# Fitting a helical minibinder to restriction endonuclease subunit R

The surface this binder covers is made of a helix, the strands beside it and a few loop residues. It offers small hydrophobic side chains to lie against, lysines and arginines to pair with, and backbone groups that can take part in hydrogen bonds. It belongs to restriction endonuclease subunit R from Bacteroidota, and the sequence shown may be just one domain of that protein.

Target sequence: MKTLNLPSFTFRYKDEAGKKFIFDVVRGKFVSLTPEEWVRQNFLHFMSQHLGYPSNLTGVEKMLKVNGLSQRCDVVLFNRKGHPVIIVECKAPSIEVDKTTLAQAARYNTTLKVPFLVLTNGLKHYCIFTDVKTGRHSAKNGFPSFEELQNY

Starting binder: MLAEYQKVYEKVKKAENKEELPEAFTELHQLYEKFIKEGLGGDKEVNESWDEVAELLFERAYQ

A model of the two together, with the target as the first chain:
């Protein structure tokens, strides 16, 4: 699989009928190993192993409803209070992620009031912070740890 | 681009450092919320104006 701009992780694989599968610890099953799924699984392991996010507080392909609006989220991470704190949009490494796609993702997620939005293709990563109390937004050069987000 | 967004765009364009950008993010967010309250959350020109300002803003923030 393609080398990403993330630490290396160990995965469980399965070959079945000429197709490759990767184990998703969040959904508890093997899923088709596509380029996008490769990015998602690597990012999930990064969040859990390097930033301390528990898998049982992570959702994949989950419907999120905030302020009367419903949105299907690629990855959502919750704090111990059960509040969504990070939305992650994963793309295949061959899909360009640039400021245009970031702008569209940020607009699409503006009304959800989740403090962190991540857009990644595994090679480039963008992180936007929104301070829901003040309305301030800022671009970040990094990702918050799980322990930093417990008061959201 | 809508005139209200053009003003934020010029502010982003003229920013001399990254520390000026969070205020412009806040203004952009407030402007979009205003249009949502007016029932224009799906309006093509509103959304395209937002995208143009946000794109420049992120270009300046991630230099």
């Amino acid at each position: 699989m393609k080398t990403l701009n993330l630490p290396s992780f160990t995965f469980r694989y399965k070959d079945e009928a000429g197709k490759k599968f990767i184990f998703d610890v969040v959904r508890g099953k093997f899923v088709s190993l596509t380029p996008e799924e490769w990015v998602r699984q690597n990012f999930l392991h990064f969040m859990s192993q390097h930033l301390g996010y528990p898998s049982n507080l992570t959702g994949v392909e989950k419907m999120l409803k905030v302020n009367g609006l419903s949105q299907r989220c690629d990855v959502v991470l919750f704090n111990r209070k059960g509040h969504p704190v990070i939305i992650v949009e994963c793309k295949a490494p061959s899909i360009e992620v640039d400021k245009t796609t970031l702008a569209q993702a940020a607009r699409y997620n503006t009304t959800l009031k989740v403090p962190f939005l991540v857009l990644t293709n595994g090679l480039k990563h963008y992180c936007i912070f929104t301070d829901v109390k003040t309305g301030r937004h800022s671009a970040k050069n990094g990702f918050p740890s799980f322990e930093e987000l417990q008061n959201y | 681009m809508l005139a209200e967004y053009q003003k934020v765009y010029e502010k982003v364009k003229k920013a001399e450092n990254k520390e000026e950008l969070p205020e412009a993010f806040t203004e952009l967010h407030q402007l979009y919320e205003k249009f949502i309250k007016e029932g224009l959350g799906g309006d093509k020109e509103v959304n395209e104006s937002w995208d143009e300002v946000a794109e420049l803003l992120f270009e300046r923030a991630y230099q």

The binder has 63 residues and meets the target with its second and third helices. Every residue below with a number above 63 is the target's, and every substitution is in the binder. The structures and the effects on binding come from a structure prediction model, so they are plausible estimates rather than measurements. Each round alters the best design so far and is ranked against it.

## Round 1: A54V

What happens when an alanine in the binder's third helix grows into valine? A54V is predicted to weaken binding. Ala54 rests against Ala103 of the target helix, and the variant cannot be placed on the target with confidence. A branched side chain may crowd this close approach, and valine also suits a helix less well.

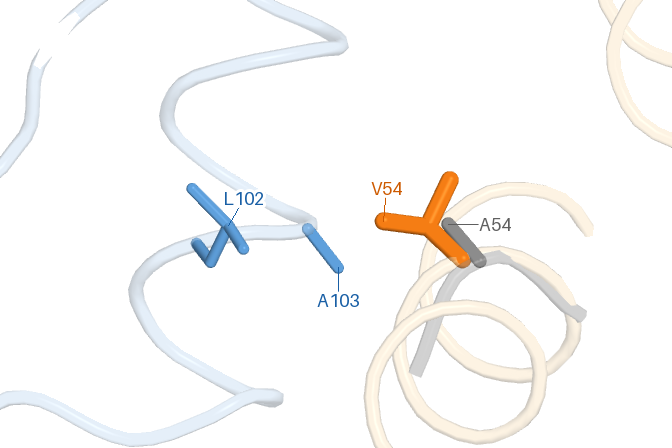
A54V near target Leu102 and Ala103, with the variant laid onto the earlier pose, the old side chain in gray, the new one in orange and target residues in blue. These views use one predicted model apiece and draw its polar contacts as dashes; some don't hold up in repeat predictions, and the text doesn't count them.

## Round 2: Y32F/Y62L

How does the binder fare with two tyrosines exchanged for purely hydrophobic residues? With Y32F/Y62L, predicted affinity is lower. Tyr32, in the second helix, lies against target Arg107 and Thr110. Tyr62, at the end of the third, touches Tyr126 and Ala139 and hydrogen-bonds to the backbone of Cys127 and Lys140. A leucine side chain cannot form such bonds, but with two changes and no reliable model of the complex, the cause stays open.

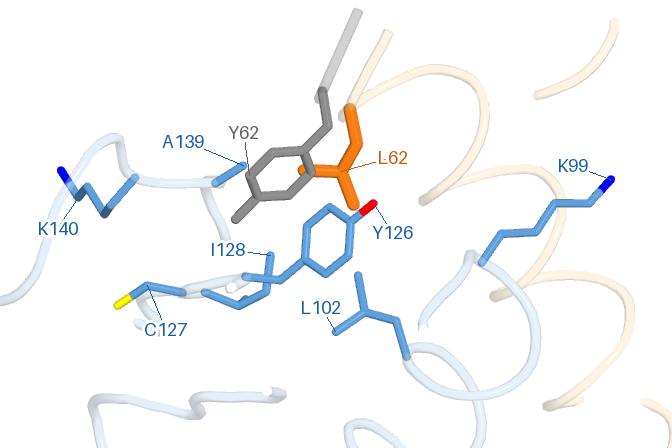
Y62L among target residues including Tyr126, Cys127, Ala139 and Lys140.

## Round 3: F58N

What does a small polar residue do in place of the binder's Phe58? F58N is predicted to impair binding. The ring bridges the target's helix and a strand, touching Lys99, Leu102, Ala103, Ala106 and Ile128. Asparagine is probably too short and too polar for this largely hydrophobic patch, and the variant's placement is uncertain.

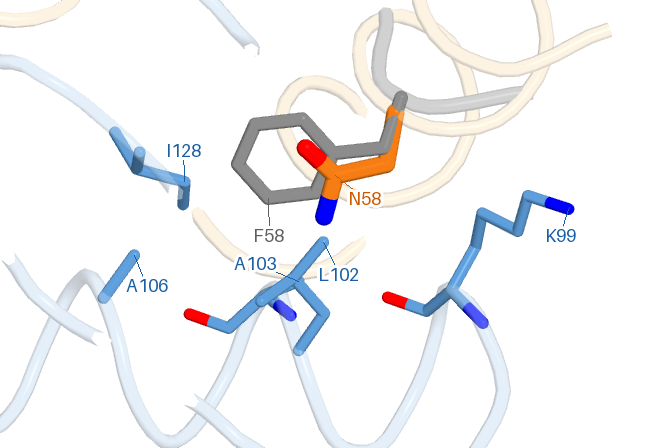
F58N, overlaid on the earlier pose, with target Lys99, Leu102, Ala103, Ala106 and Ile128.

## Round 4: W50I/Y62Q

What if two aromatic residues of the third helix become isoleucine and glutamine? W50I/Y62Q is predicted to diminish binding. Trp50 covers target Ala103, Ala106 and Arg107, while Tyr62 holds the strand region. No dependable complex emerges. Both replacements give up a flat packing surface, so either could be responsible.

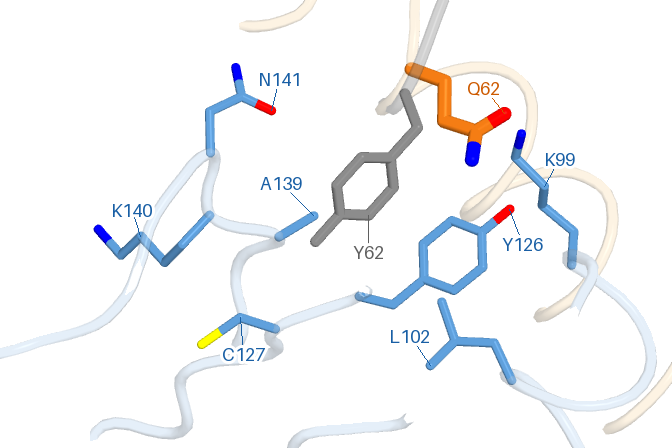
Y62Q, superimposed on the earlier pose, near target Tyr126, Cys127, Ala139 and Lys140.

## Round 5: D51E/F58I

How do a longer acid at position 51 and a branched hydrophobic residue at 58 compare? D51E/F58I is predicted to weaken binding, so the starting design remains the best so far. Asp51 forms a salt bridge with target Arg107. Glutamate keeps the charge but shifts its reach, and isoleucine may cover less of the patch beneath Phe58. Without a trustworthy pose, both explanations are conjecture.

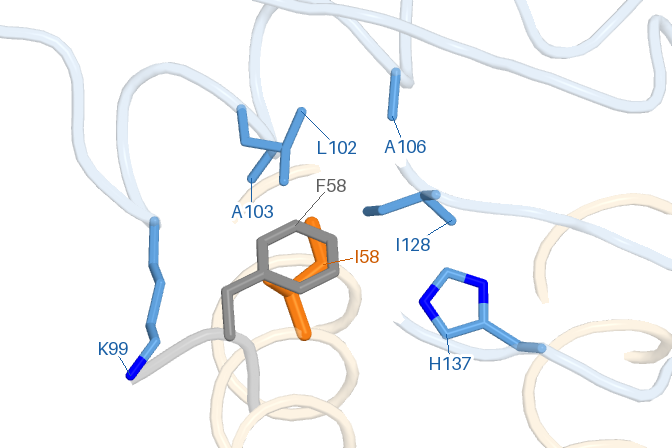
F58I with target Lys99, Leu102, Ala103, Ala106, Ile128 and His137.

## Round 6: W50F

What comes of a smaller aromatic ring at binder position 50? W50F is predicted to strengthen binding greatly, and it is carried forward. Phe50 keeps the contacts with target Ala106 and Arg107 but no longer reaches Ala103. In the binder's second helix, Phe25 and His29 now touch Ala106 and Pro22 meets Ser138, while in the third, Glu59 leaves Lys99.

The smaller ring may let the second helix settle closer to the target. A residue can touch less on its own and still help its neighbors touch more.

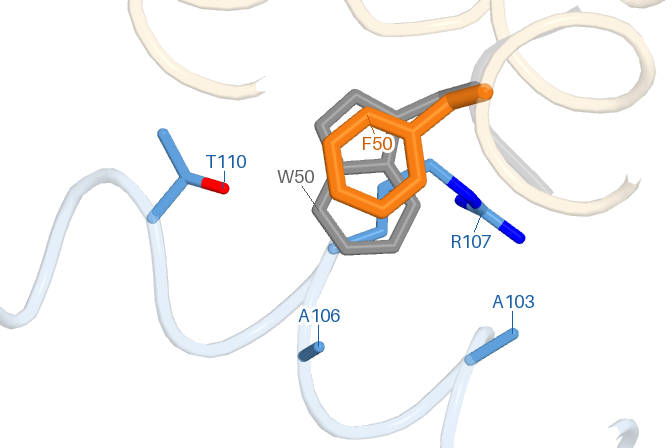
W50F beside target Ala103, Ala106, Arg107 and Thr110.

## Round 7: L57Y

What happens when Leu57, in the binder's third helix, becomes tyrosine? Predicted affinity is much higher with L57Y, making W50F/L57Y the best design so far. Leucine has no consistent contact with the target, whereas tyrosine lies against Ala139 and hydrogen-bonds to its backbone. Its greater length and polar tip probably bring an unused position into the interface.

The second helix adjusts too. His29 gains a hydrogen bond to the backbone of target Ala106, while losing its packing there and a hydrogen bond to Thr110, and Phe25 parts from Ile128.

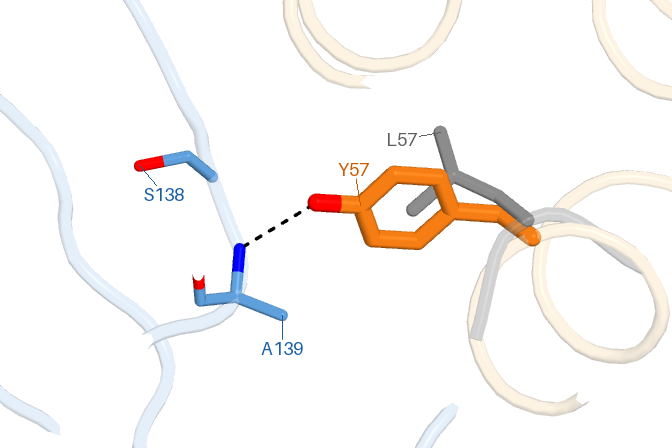
L57Y beside target Ser138 and Ala139.

## Round 8: F50M/F58A

How does the design respond to methionine and alanine in place of two phenylalanines? F50M/F58A is predicted to impair binding severely. Both rings rest on the target helix, and Phe58 also reaches Ile128 and now Ala139. The variant has no well-defined placement. Alanine would leave much of that patch uncovered, though flexible methionine may share the blame.

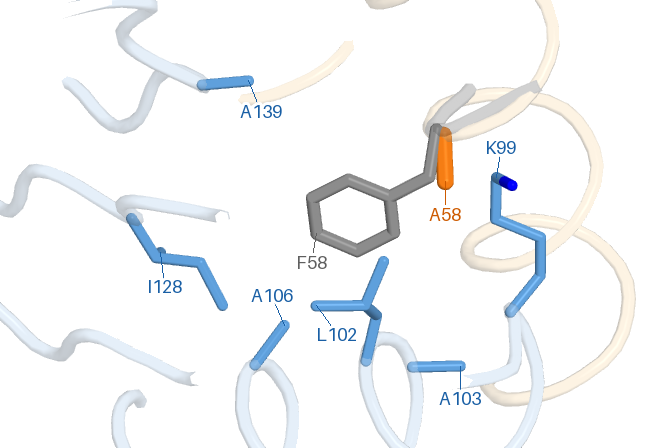
F58A, laid onto the earlier pose, with target residues including Leu102, Ala106, Ile128 and Ala139.

## Round 9: Y62L

What does leucine at binder position 62 do on its own? Y62L is predicted to diminish binding. Leu62 still touches target Tyr126, but it loses the packing against Ala139, Lys140 and Asn141 and the hydrogen bonds to the backbone of Cys127 and Lys140. A new contact between binder Ile36 and target Thr111 does not compensate. This site seems to reward tyrosine's reach and hydroxyl over hydrophobicity alone.

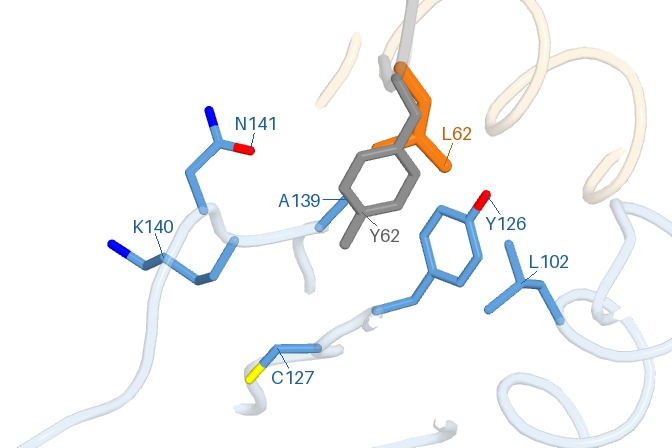
Y62L with target Leu102, Tyr126, Cys127, Ala139, Lys140 and Asn141.

## Round 10: A54G

What if the binder's Ala54 loses its methyl group? A54G leaves predicted affinity about the same, and alanine stays. Glycine only grazes target Ala103. Binder Asp51 trades its packing against Ala103 for Gln104, Glu55 stops packing against Thr100, and Glu59 picks up Lys99. These shifts may cancel out. Taken with A54V, the result suggests that being small matters more here than the methyl contact does.

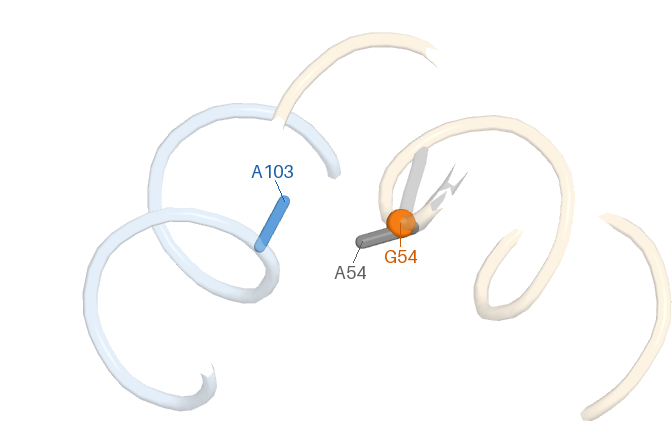
A54G opposite target Ala103.

## Round 11: F50E

How does an acid fare at binder position 50? F50E is predicted to weaken binding sharply. Phe50 sits against target Ala106 and Arg107, so a salt bridge to the arginine might seem possible, but no convincing complex is predicted. Arginine also offers a hydrocarbon stem and a flat face, which a ring probably uses better, and binder Asp51 already pairs with its charge.

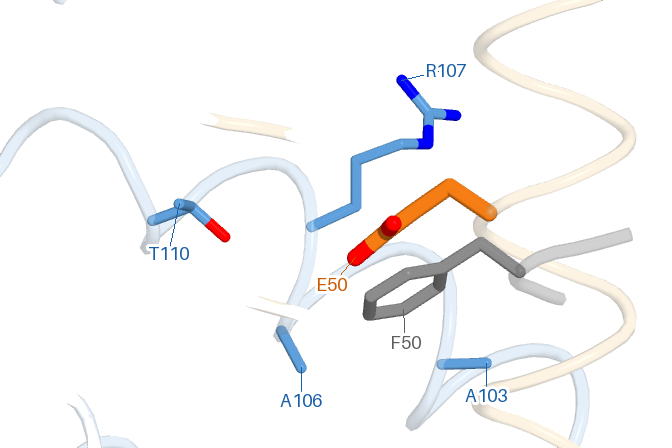
F50E near target Ala103, Ala106, Arg107 and Thr110.

## Round 12: Y57D/Y62K

What follows when two tyrosines of the third helix become charged residues? Predicted affinity is far lower for Y57D/Y62K. Tyr57 hydrogen-bonds to the target backbone at Ala139, and Tyr62 at Cys127 and Lys140. The variant cannot be positioned reliably. Charged groups are costly to remove from water and probably replace the rings poorly, although the two effects cannot be separated.

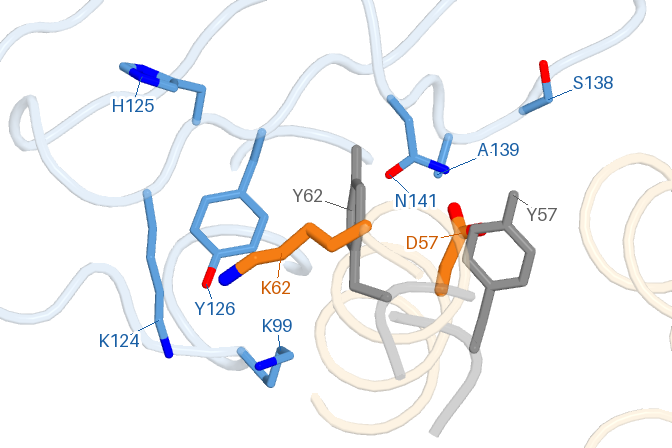
Y57D and Y62K, overlaid on the earlier pose, with target residues including Tyr126, Ser138, Ala139 and Asn141.

## Round 13: D51G/E55V

What is the effect of exchanging two of the binder's acids for neutral residues? D51G/E55V is predicted to diminish binding greatly. Asp51 touches target Ala103 and pairs with Arg107, while Glu55 lies against Lys99 and Thr100 and hydrogen-bonds to the threonine. The new side chains can make neither polar link, and both favor a helix less. Any of this could explain why the pose becomes uncertain.

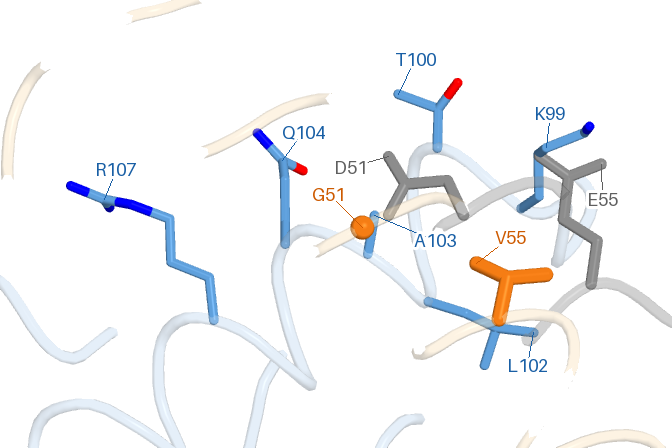
D51G and E55V facing target residues including Lys99, Thr100, Ala103 and Arg107.

## Round 14: A24L

What does a larger hydrophobic residue do at position 24 of the binder's second helix? A24L is predicted to impair binding. Neither alanine nor leucine makes lasting contact with the target, so the contacts do not explain this result.

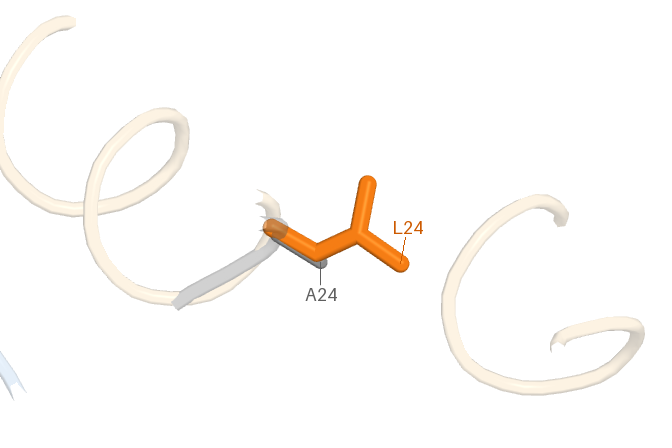
A24L, with no target residue close enough to be drawn.

## Round 15: Y32D

How does aspartate serve in place of the binder's Tyr32? With Y32D, predicted affinity is much lower. Tyrosine lies across target Arg107 and Thr110, and the variant finds no clear seat on the target. As at position 50, a negative charge near the arginine appears to be a poor exchange for a ring.

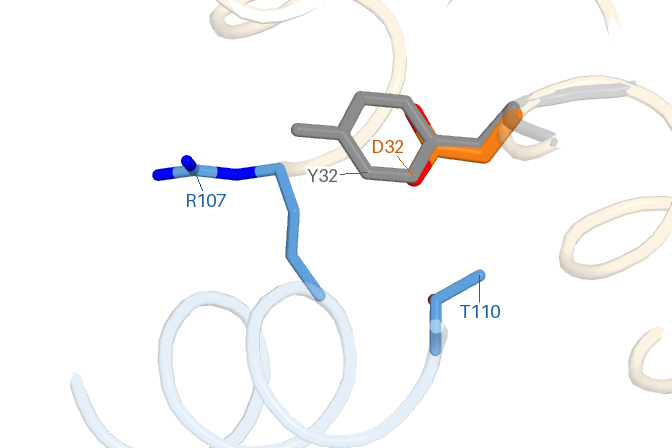
Y32D, superimposed on the earlier pose, with target Arg107 and Thr110.

## Round 16: F50L

What if binder position 50 stays hydrophobic but becomes aliphatic? F50L is predicted to weaken binding greatly. Phenylalanine covers target Ala106 and Arg107, whereas the leucine variant yields no reliable arrangement. Because this substitution comes alone, it suggests that the ring's size or flat shape matters beyond its hydrophobicity.

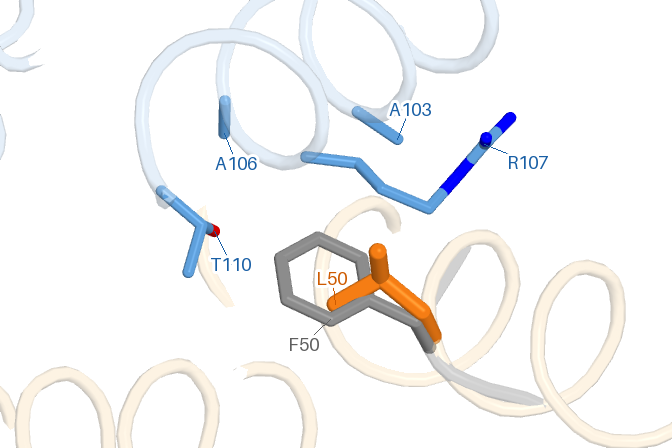
F50L, laid onto the earlier pose, near target Ala103, Ala106, Arg107 and Thr110.

## Round 17: F50L/F58L

What changes when leucine occupies both positions 50 and 58? F50L/F58L is predicted to impair binding severely. It removes two rings that flank target Ala106, and the binder's position is left in doubt. Since F50L alone carries a large predicted cost, the pair says little about leucine at 58.

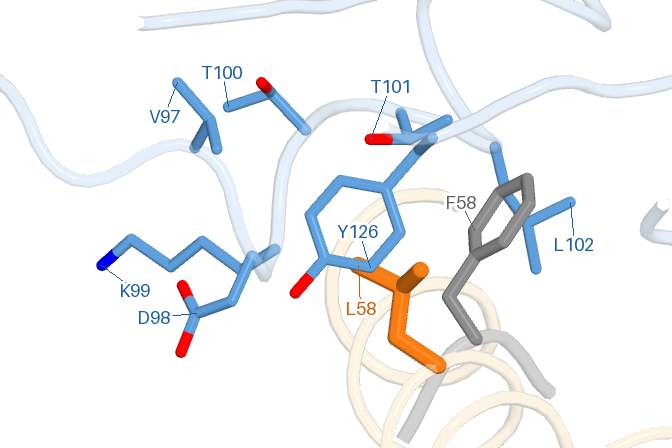
F58L with target residues including Lys99, Thr100, Leu102 and Tyr126.

## Round 18: P22N/Y32F

How does the second helix fare with asparagine for a proline and phenylalanine for a tyrosine? P22N/Y32F is predicted to improve binding, and both substitutions are kept. Pro22 only brushes target Arg136, His137 and Ser138, while Asn22 settles against Ser138. Phe32 retains tyrosine's contacts with Arg107 and Thr110, so the hydroxyl appears unnecessary for that packing. Neither substitution is tested alone, so the gain belongs to the pair.

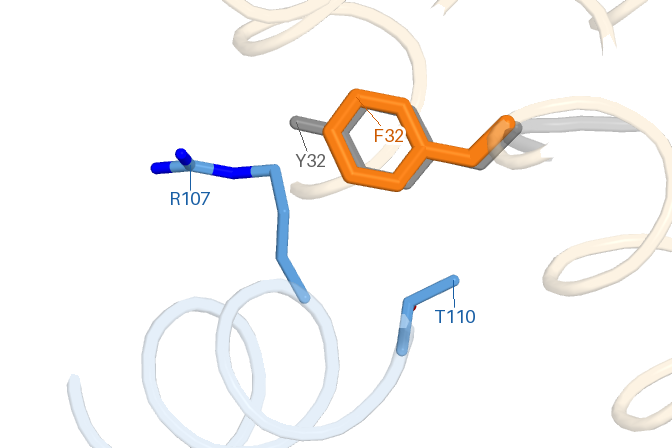
Y32F beside target Arg107 and Thr110.

## The design with P22N/Y32F/W50F/L57Y

The best design overall carries P22N/Y32F/W50F/L57Y. Its predicted affinity is far higher than that of the starting design, and its interface is modelled with confidence.

Final binder: MLAEYQKVYEKVKKAENKEELNEAFTELHQLFEKFIKEGLGGDKEVNESFDEVAELYFERAYQ

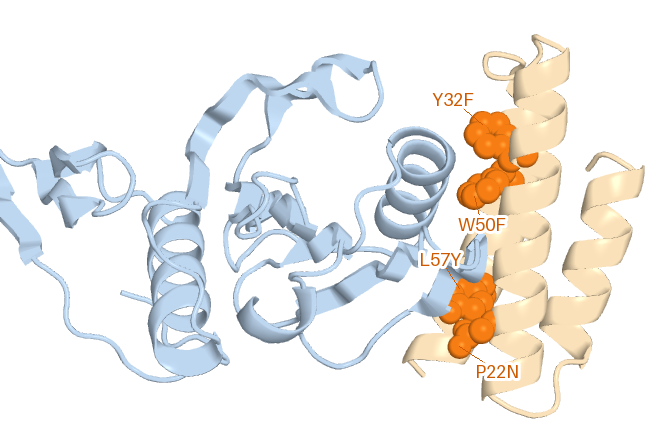
The whole final complex, with the target in pale blue, the binder in pale orange and the side chains that differ from the start as orange spheres.

## What this target wants from a binder

Along the target helix, the predictions favor aromatic rings: binder Phe58 over the patch around Leu102, Ala106 and Ile128, Phe50 against Ala106 and Arg107, and a ring at position 32 against Arg107 and Thr110. At position 50, phenylalanine ranks well above tryptophan, leucine and glutamate. Position 54, opposite target Ala103, does best when small, as alanine or glycine.

Along the strands and the adjoining loop, the predictions favor tyrosines at binder positions 57 and 62, which combine packing with hydrogen bonds to the target backbone. Binder Asn22, Phe25, Thr26 and His29 cover the stretch from Arg136 to Ser138, though their separate contributions are untested. Acids complete the modelled interface, with Asp51 paired to target Arg107, Glu33 paired to Lys113, and Glu55 hydrogen-bonded to Thr100.

The predictions argue against replacing the interface rings with aliphatic, small polar or charged side chains, even acids next to Arg107. They also disfavor removing Asp51 and Glu55 together, and placing valine at binder position 54 or leucine at 24.